# Reading a minibinder interface on a CENP-V/GFA domain

The target was a CENP-V/GFA domain-containing protein from Pseudomonadota. Its site was a largely hydrophobic patch of strands, bordered by helices and by loops rich in polar side chains.

Target sequence: MTDAPAIRHGGCLCGAVRYEADWPPEALVLCHCTHCQKQAGSALSVVAALRRDALRIHGTLKTYEDRGTSGQPVWRKFCPECGSPVVTDTPAVEAQGMIFLKAGTLDETADLAPTLHYWTQSAQGWFPFDGQIACQKTQ

Starting minibinder, 70 residues: GVEEFRQFVRADPEELLLFPVLILRRLRAMRSRRERRRFLREVDELANEMMPDNAREVRRFLRAMRRRFQ

Predicted starting complex, target first:
Amino acid sequence: MTDAPAIRHGGCLCGAVRYEADWPPEALVLCHCTHCQKQAGSALSVVAALRRDALRIHGTLKTYEDRGTSGQPVWRKFCPECGSPVVTDTPAVEAQGMIFLKAGTLDETADLAPTLHYWTQSAQGWFPFDGQIACQKTQ
Amino acid sequence: GVEEFRQFVRADPEELLLFPVLILRRLRAMRSRRERRRFLREVDELANEMMPDNAREVRRFLRAMRRRFQ
């Protein structure tokens, strides 16, 4: 199929968890919230919002069940061997037929084009916003 | 309507991340500039019911969407 959906591949650091993702996602977002910072051990997470049927995972992810302010669970799924965070899910995300992929785990990331900063109010102070992506800091 | 967005009134930041995704989905499905502007106004009114940090994030996002979907 010359016009088949693009398929991207990725997985955890050690290779025990692999996945295929139909591309593009509905949104590719830079999330600056503090939970993303802690989960990623980084300044932010790159989050791909995919249809659930667009993501096919091979291997076993461990789930840390966190709780949001609403009292609903937040399922943070990671490789139990190497710790790589791969998926974040919630009942609301599931009800929409979606899933959030940590796009930093893709095999090829140089051409990723995020379209939105999210929750810049907790962005690390050194982060350089260049203005090419919609910046949500107070103006 | 905006019924599906009421779940975000008390959401924390990771729960609220779904909000911009759903807004984009709705805007992409709309055919007219008038329809998009009306929808964005309704969402902005819903932000009045949100906690301050959530409302700030939502309104910053809405400003970006108004520019993108003029």

All structures and binding effects here were computed, and none was measured in an experiment.

At the start, binder helix 2 laid L17, L18 and V21 against the patch, while helix 4 ran past target Y118, W119 and Q121. In each round, a script made one or two substitutions in the template, meaning the best design so far.

## Helix 2 and the loop leading into it

In round 1, the model suggested that E15Q with L22Q left affinity lower than before. Binder E15 had hydrogen-bonded to target S70, whereas Q15 merely rested against target Q72 and T90. Binder Q22 made a hydrogen bond to target Q96, where leucine had packed, but nearby V21 lost target A49 and M98. Either the missing charge or the looser hydrophobic packing could have been responsible.

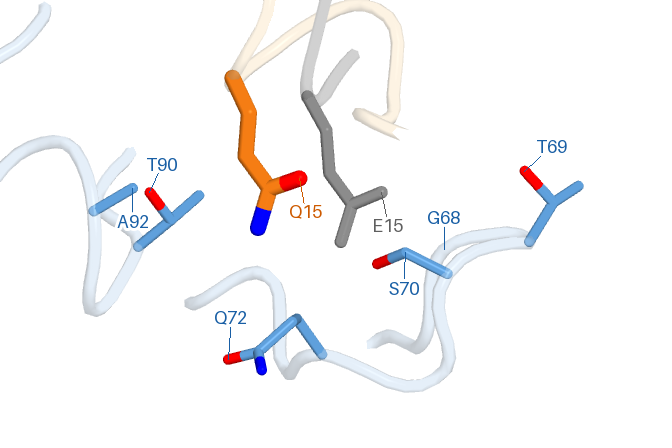
E15Q near target S70, Q72 and T90, with the old side chain gray, the new one orange and target residues blue. Throughout, dashed lines are the polar contacts of just the one model drawn; a bond that most other predictions lack is treated as absent in the text.

In round 2, D12E left the design an about equally good binder by prediction, and the template was kept. Binder D12 had lain against target G68 and T69, bonding to the T69 backbone. Glutamate still touched G68 and bonded to T69, so a longer acid appeared to be tolerated.

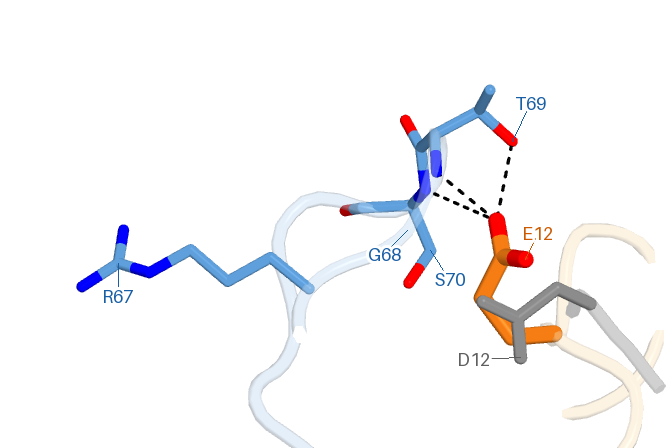
D12E beside target G68, T69 and S70.

The binder bearing D12L and P13L, in round 3, was predicted to stick far worse than the template. Binder P13 had sat against target C33 and W119, its backbone bonded to target Y118. The variant could not be placed reliably, so its contacts were unknown. Leucine cannot reproduce aspartate's side-chain hydrogen bonding, but the two substitutions were not separated.

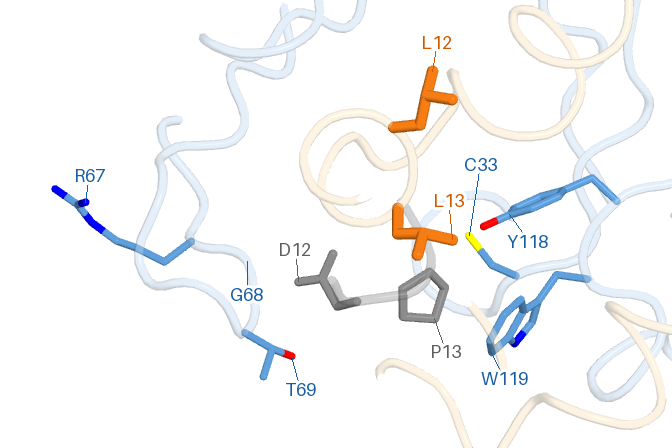
D12L and P13L, laid onto the earlier design's pose, near target C33, T69, Y118 and W119.

## Helix 4 and the polar rim

Round 4, D53W with N54T, was a predicted regression from the template. Binder D53 had touched target W119 and Q121, with a backbone hydrogen bond to Q121, and tryptophan kept only the W119 contact. Binder position 54 just grazed that residue before and after. The backbone bonds from binder P13 and L17 to target Y118 also gave way to one from binder L16, suggesting that the change disturbed the seating of helix 2.

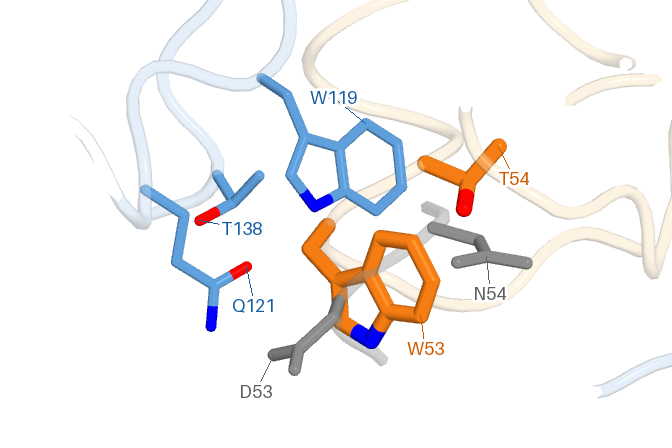
D53W and N54T near target W119 and Q121.

In round 5, the model suggested that D12S with E15D lowered affinity. Binder S12 stayed against target G68 but lost the bond to the T69 backbone, while binder position 15 switched its hydrogen bond from target S70 to T90. A weaker hold on the target loop was plausible, though this pair could not assign the cost.

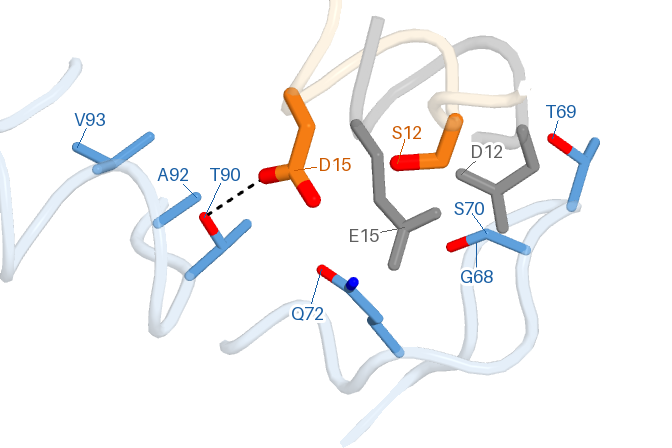
D12S and E15D among target G68, T69, S70 and T90.

In round 6, E57R left the design a far weaker predicted binder. Binder E57 had lain against target Y118 and W119 and hydrogen-bonded to the W119 backbone. With arginine, no dependable binding arrangement emerged. A carboxylate can accept a bond from a backbone amide, a role probably closed to the longer, positive side chain.

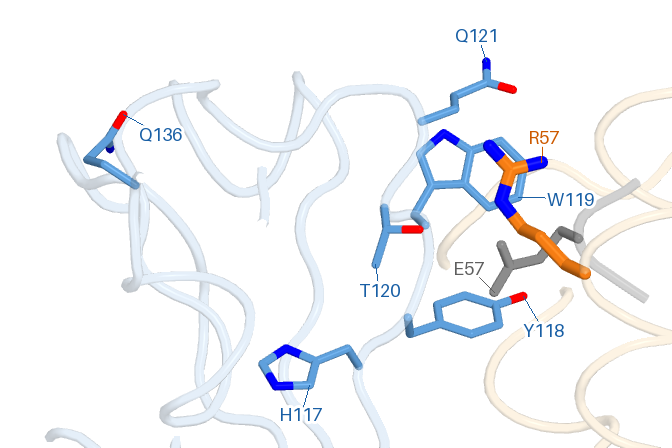
E57R near target Y118, W119 and T120.

The binder bearing E15A, in round 7, was expected to stick worse than the template. Its placement was uncertain, but alanine has no side-chain group to replace the bond to target S70. This single substitution suggested that the polar contact at binder position 15 was useful.

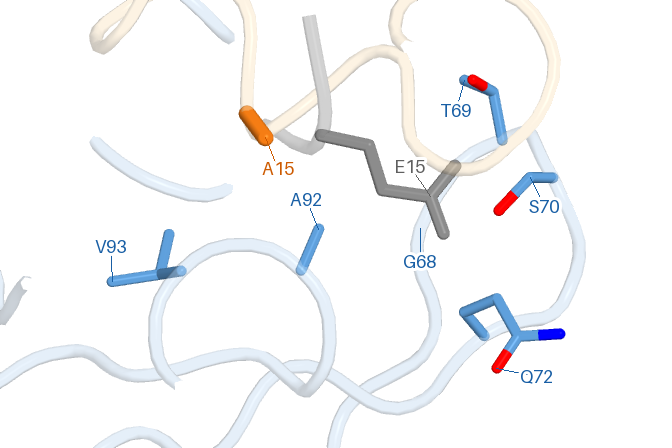
E15A near target S70, Q72 and A92.

Round 8, D12N with A64V, was a step back in the prediction. Binder N12 touched target G68 and V74 without bonding to the T69 backbone. Binder A64 had only brushed target A134, and valine found no lasting partner. The lost bond seemed the likelier cause, although valine could have contributed.

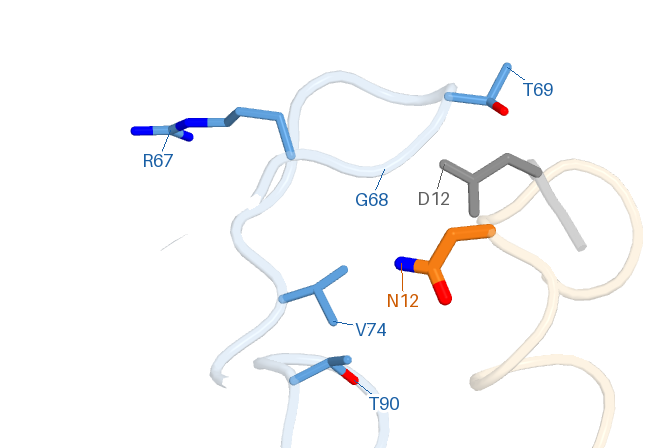
D12N near target G68, T69 and V74.

In round 9, the model put affinity far lower for D12A with F61Y. Alanine removed the carboxylate beside target T69, and tyrosine added a hydroxyl to a ring that had leaned on target L116. Either could have been unfavorable, and there was no trustworthy pose to show the new contacts.

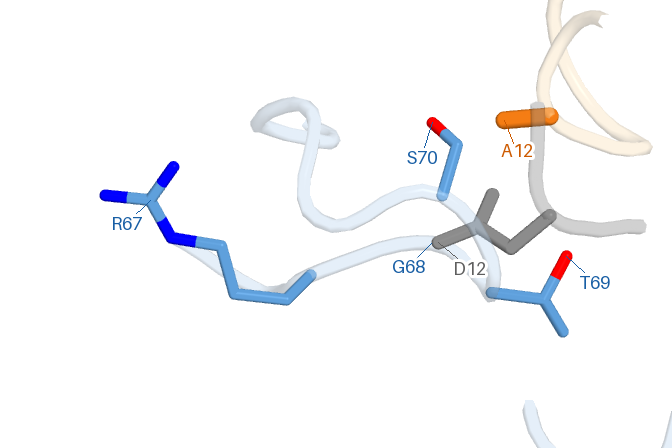
D12A beside target G68, T69 and S70.

In round 10, R60I left predicted binding about as good as before. Binder R60 had rested on target Q136, and isoleucine made no persistent contact, so that interaction appeared dispensable. The starting design remained the template.

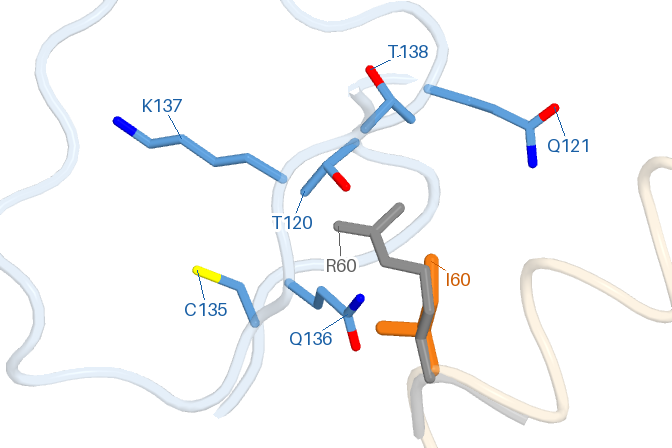
R60I near target T120, Q121 and Q136.

## Helix 2 across the strands

The binder bearing E15D and P20F, in round 11, was predicted to stick far better than the template. Binder D15 traded target S70 for a hydrogen bond and close contact with T90, while binder D12 picked up S70 through both its side chain and its backbone. Binder P20 had touched target L116, whereas F20 lay against target Y118.

Phenylalanine plausibly supplied aromatic packing while relieving the helix of an internal proline, though it was not tested alone. Both substitutions were carried forward into the new template.

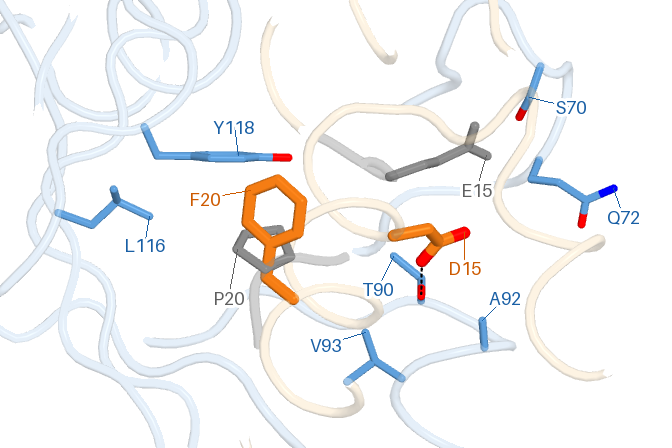
E15D and P20F with target S70, T90, L116 and Y118.

Round 12, the reversion D15E, was a computed regression from that template. Glutamate lost the bond to target T90 and only skimmed its surroundings, and binder D12 no longer nestled against target S70. With binder F20 present, the shorter acid therefore contributed in its own right, probably because its reach suited T90.

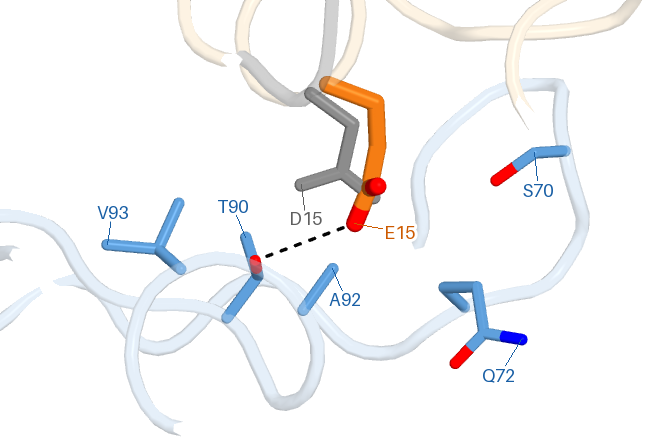
D15E near target S70, Q72 and T90.

In round 13, the model suggested that D12N alone left affinity lower. Binder D12 had bonded to the backbones and side chains of target T69 and S70. Asparagine instead lay against target A92 in a shifted pose, and binder P13 lost target C33, Y118 and W119. Since asparagine is about the size of aspartate, the loop seemed to favor the carboxylate itself.

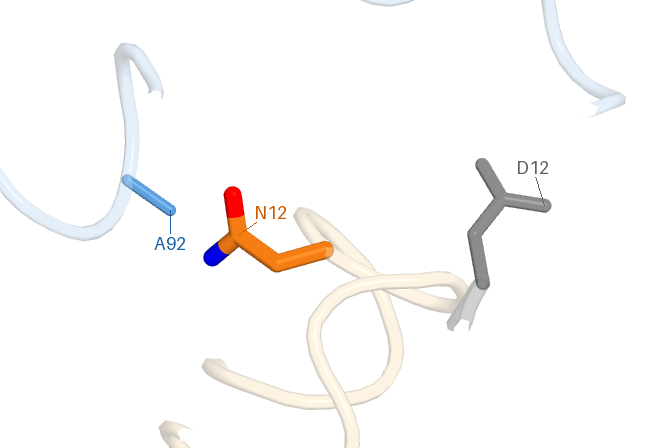
D12N near target A92, with the old binder laid onto the new pose.

In round 14, P13K left the design a stronger predicted binder. Lysine kept proline's contacts with target C33 and W119 and the backbone bond to target Y118, so the local contacts did not explain the gain. Elsewhere, binder V21 reached target A49 and binder R60 bonded to target T120, hinting at a subtle reseating. K13 joined D15 and F20 in the template.

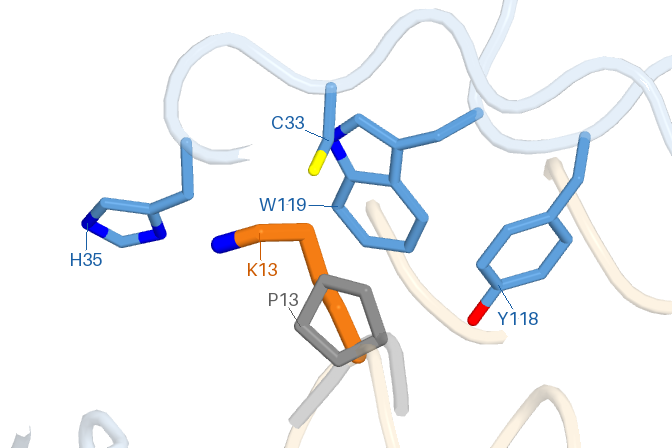
P13K among target C33, H35, Y118 and W119.

The binder bearing D15I and L18I, in round 15, was expected to stick far worse than the template. Binder I15 touched target A92 in place of the hydrogen bond to T90. Binder I18 retained leucine's target partners, A92, V93, Q96 and M98. The lost bond was the obvious suspect, but two β-branched residues might also have strained the helix.

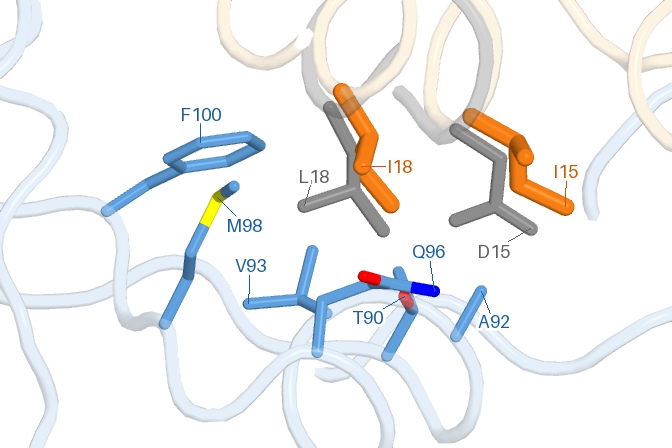
D15I and L18I near target T90, A92, Q96 and M98.

## The loops flanking the patch

Round 16, D12N with F19L, was a large predicted regression. Binder N12 again gave up the bonds to target T69 and S70, now scarcely reaching A92, and binder K13 lost target C33, Y118 and W119. Binder position 19 had no stable target contact with either side chain, so any effect of F19L was presumably indirect, perhaps through the binder's own fold.

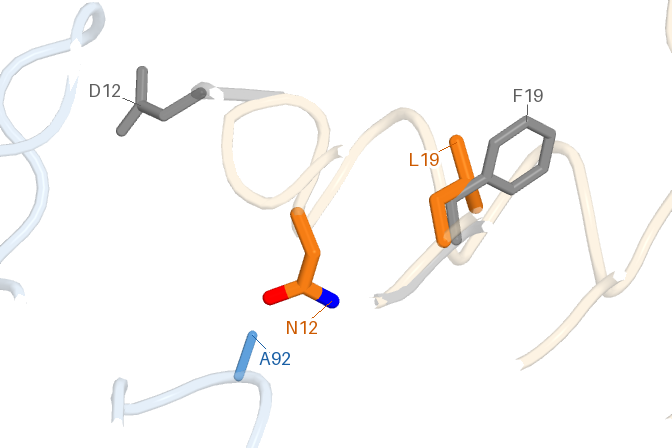
D12N and F19L with target A92, the old binder laid onto the new pose.

In round 17, the model suggested that E57F reduced affinity. The ring lay against target W119 and Q121 but could not replace glutamate's bond to the W119 backbone. Binder D12 also lost bonds to target T69 and the S70 backbone, and binder K13 came close to the like charge of target R76. As with arginine, the loss of a hydrogen-bond acceptor seemed to matter.

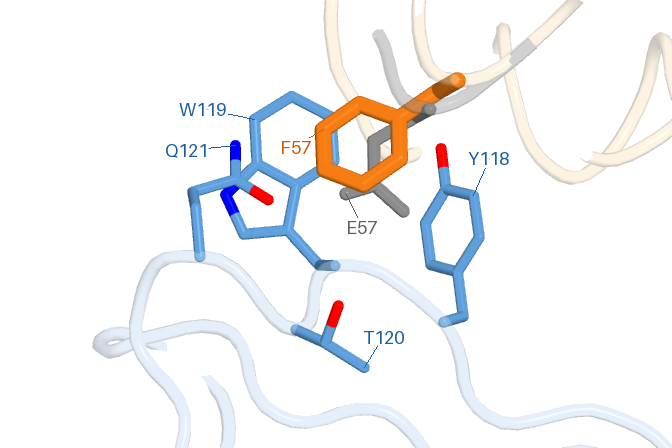
E57F beside target W119 and Q121.

In round 18, K13L with L18Y left the design a far weaker binder in the model. Binder L13 preserved lysine's contacts. Binder Y18 bonded to target Q96 and still touched M98, but no longer met A92 or V93, and binder V21 and L22 lost target A49 and Q96, respectively. Tyrosine may have been too bulky for this surface, though neither substitution was isolated.

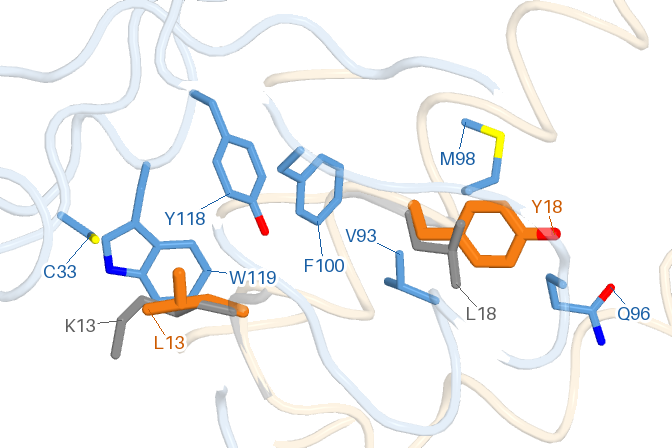
K13L and L18Y with target C33, Q96, M98 and W119.

The binder bearing D12I and L16Y, in round 19, was predicted to stick far worse than the template. Binder I12 lost the loop hydrogen bonds and only brushed target S70 and A92. Binder Y16 settled on target W119, which leucine had merely grazed, but the pose shifted and binder K13 lost target C33, Y118 and W119. The resemblance to D12N alone pointed toward position 12, without clearing the tyrosine.

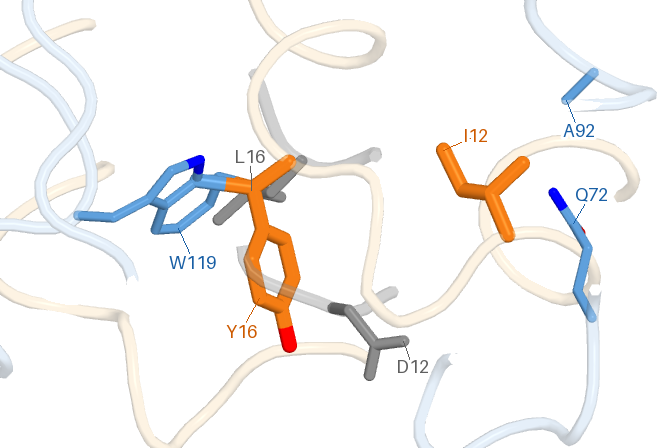
D12I and L16Y near target Q72, A92 and W119, with the old binder laid onto the new pose.

## The whole interface

The best design was the template from round 14, carrying P13K, E15D and P20F. It was predicted to bind far better than the start, with a confidently modelled interface.

Final sequence: GVEEFRQFVRADKEDLLLFFVLILRRLRAMRSRRERRRFLREVDELANEMMPDNAREVRRFLRAMRRRFQ

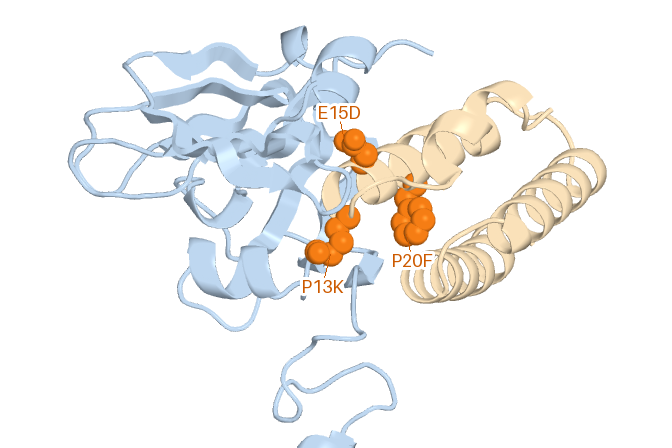
The final complex, with the target pale blue, the binder pale orange and side chains that differ from the start as orange spheres.

The predictions favored a hydrophobic face on helix 2, with binder L17 on target V29, F100 and Y118, binder L18 against target A92, V93, Q96 and M98, and binder V21 on target A49. They favored an aromatic F20 against target Y118, at least alongside binder D15, and lysine over proline at binder position 13.

Around that face they favored well-placed acids: binder D12 for target T69 and S70, the short D15 for target T90, and E57 for the target W119 backbone. Glutamate also served at position 12 in the starting design. Salt bridges from binder E14 and R25 to target R76 and E26, respectively, were present but untested, while binder position 60 had tolerated isoleucine early on.

The changes to avoid, by these predictions, were neutral residues at binder positions 12 and 15, and an aromatic or positive residue at 57. Replacing binder L18 or D53 also looked unfavorable, though that evidence came only from paired substitutions.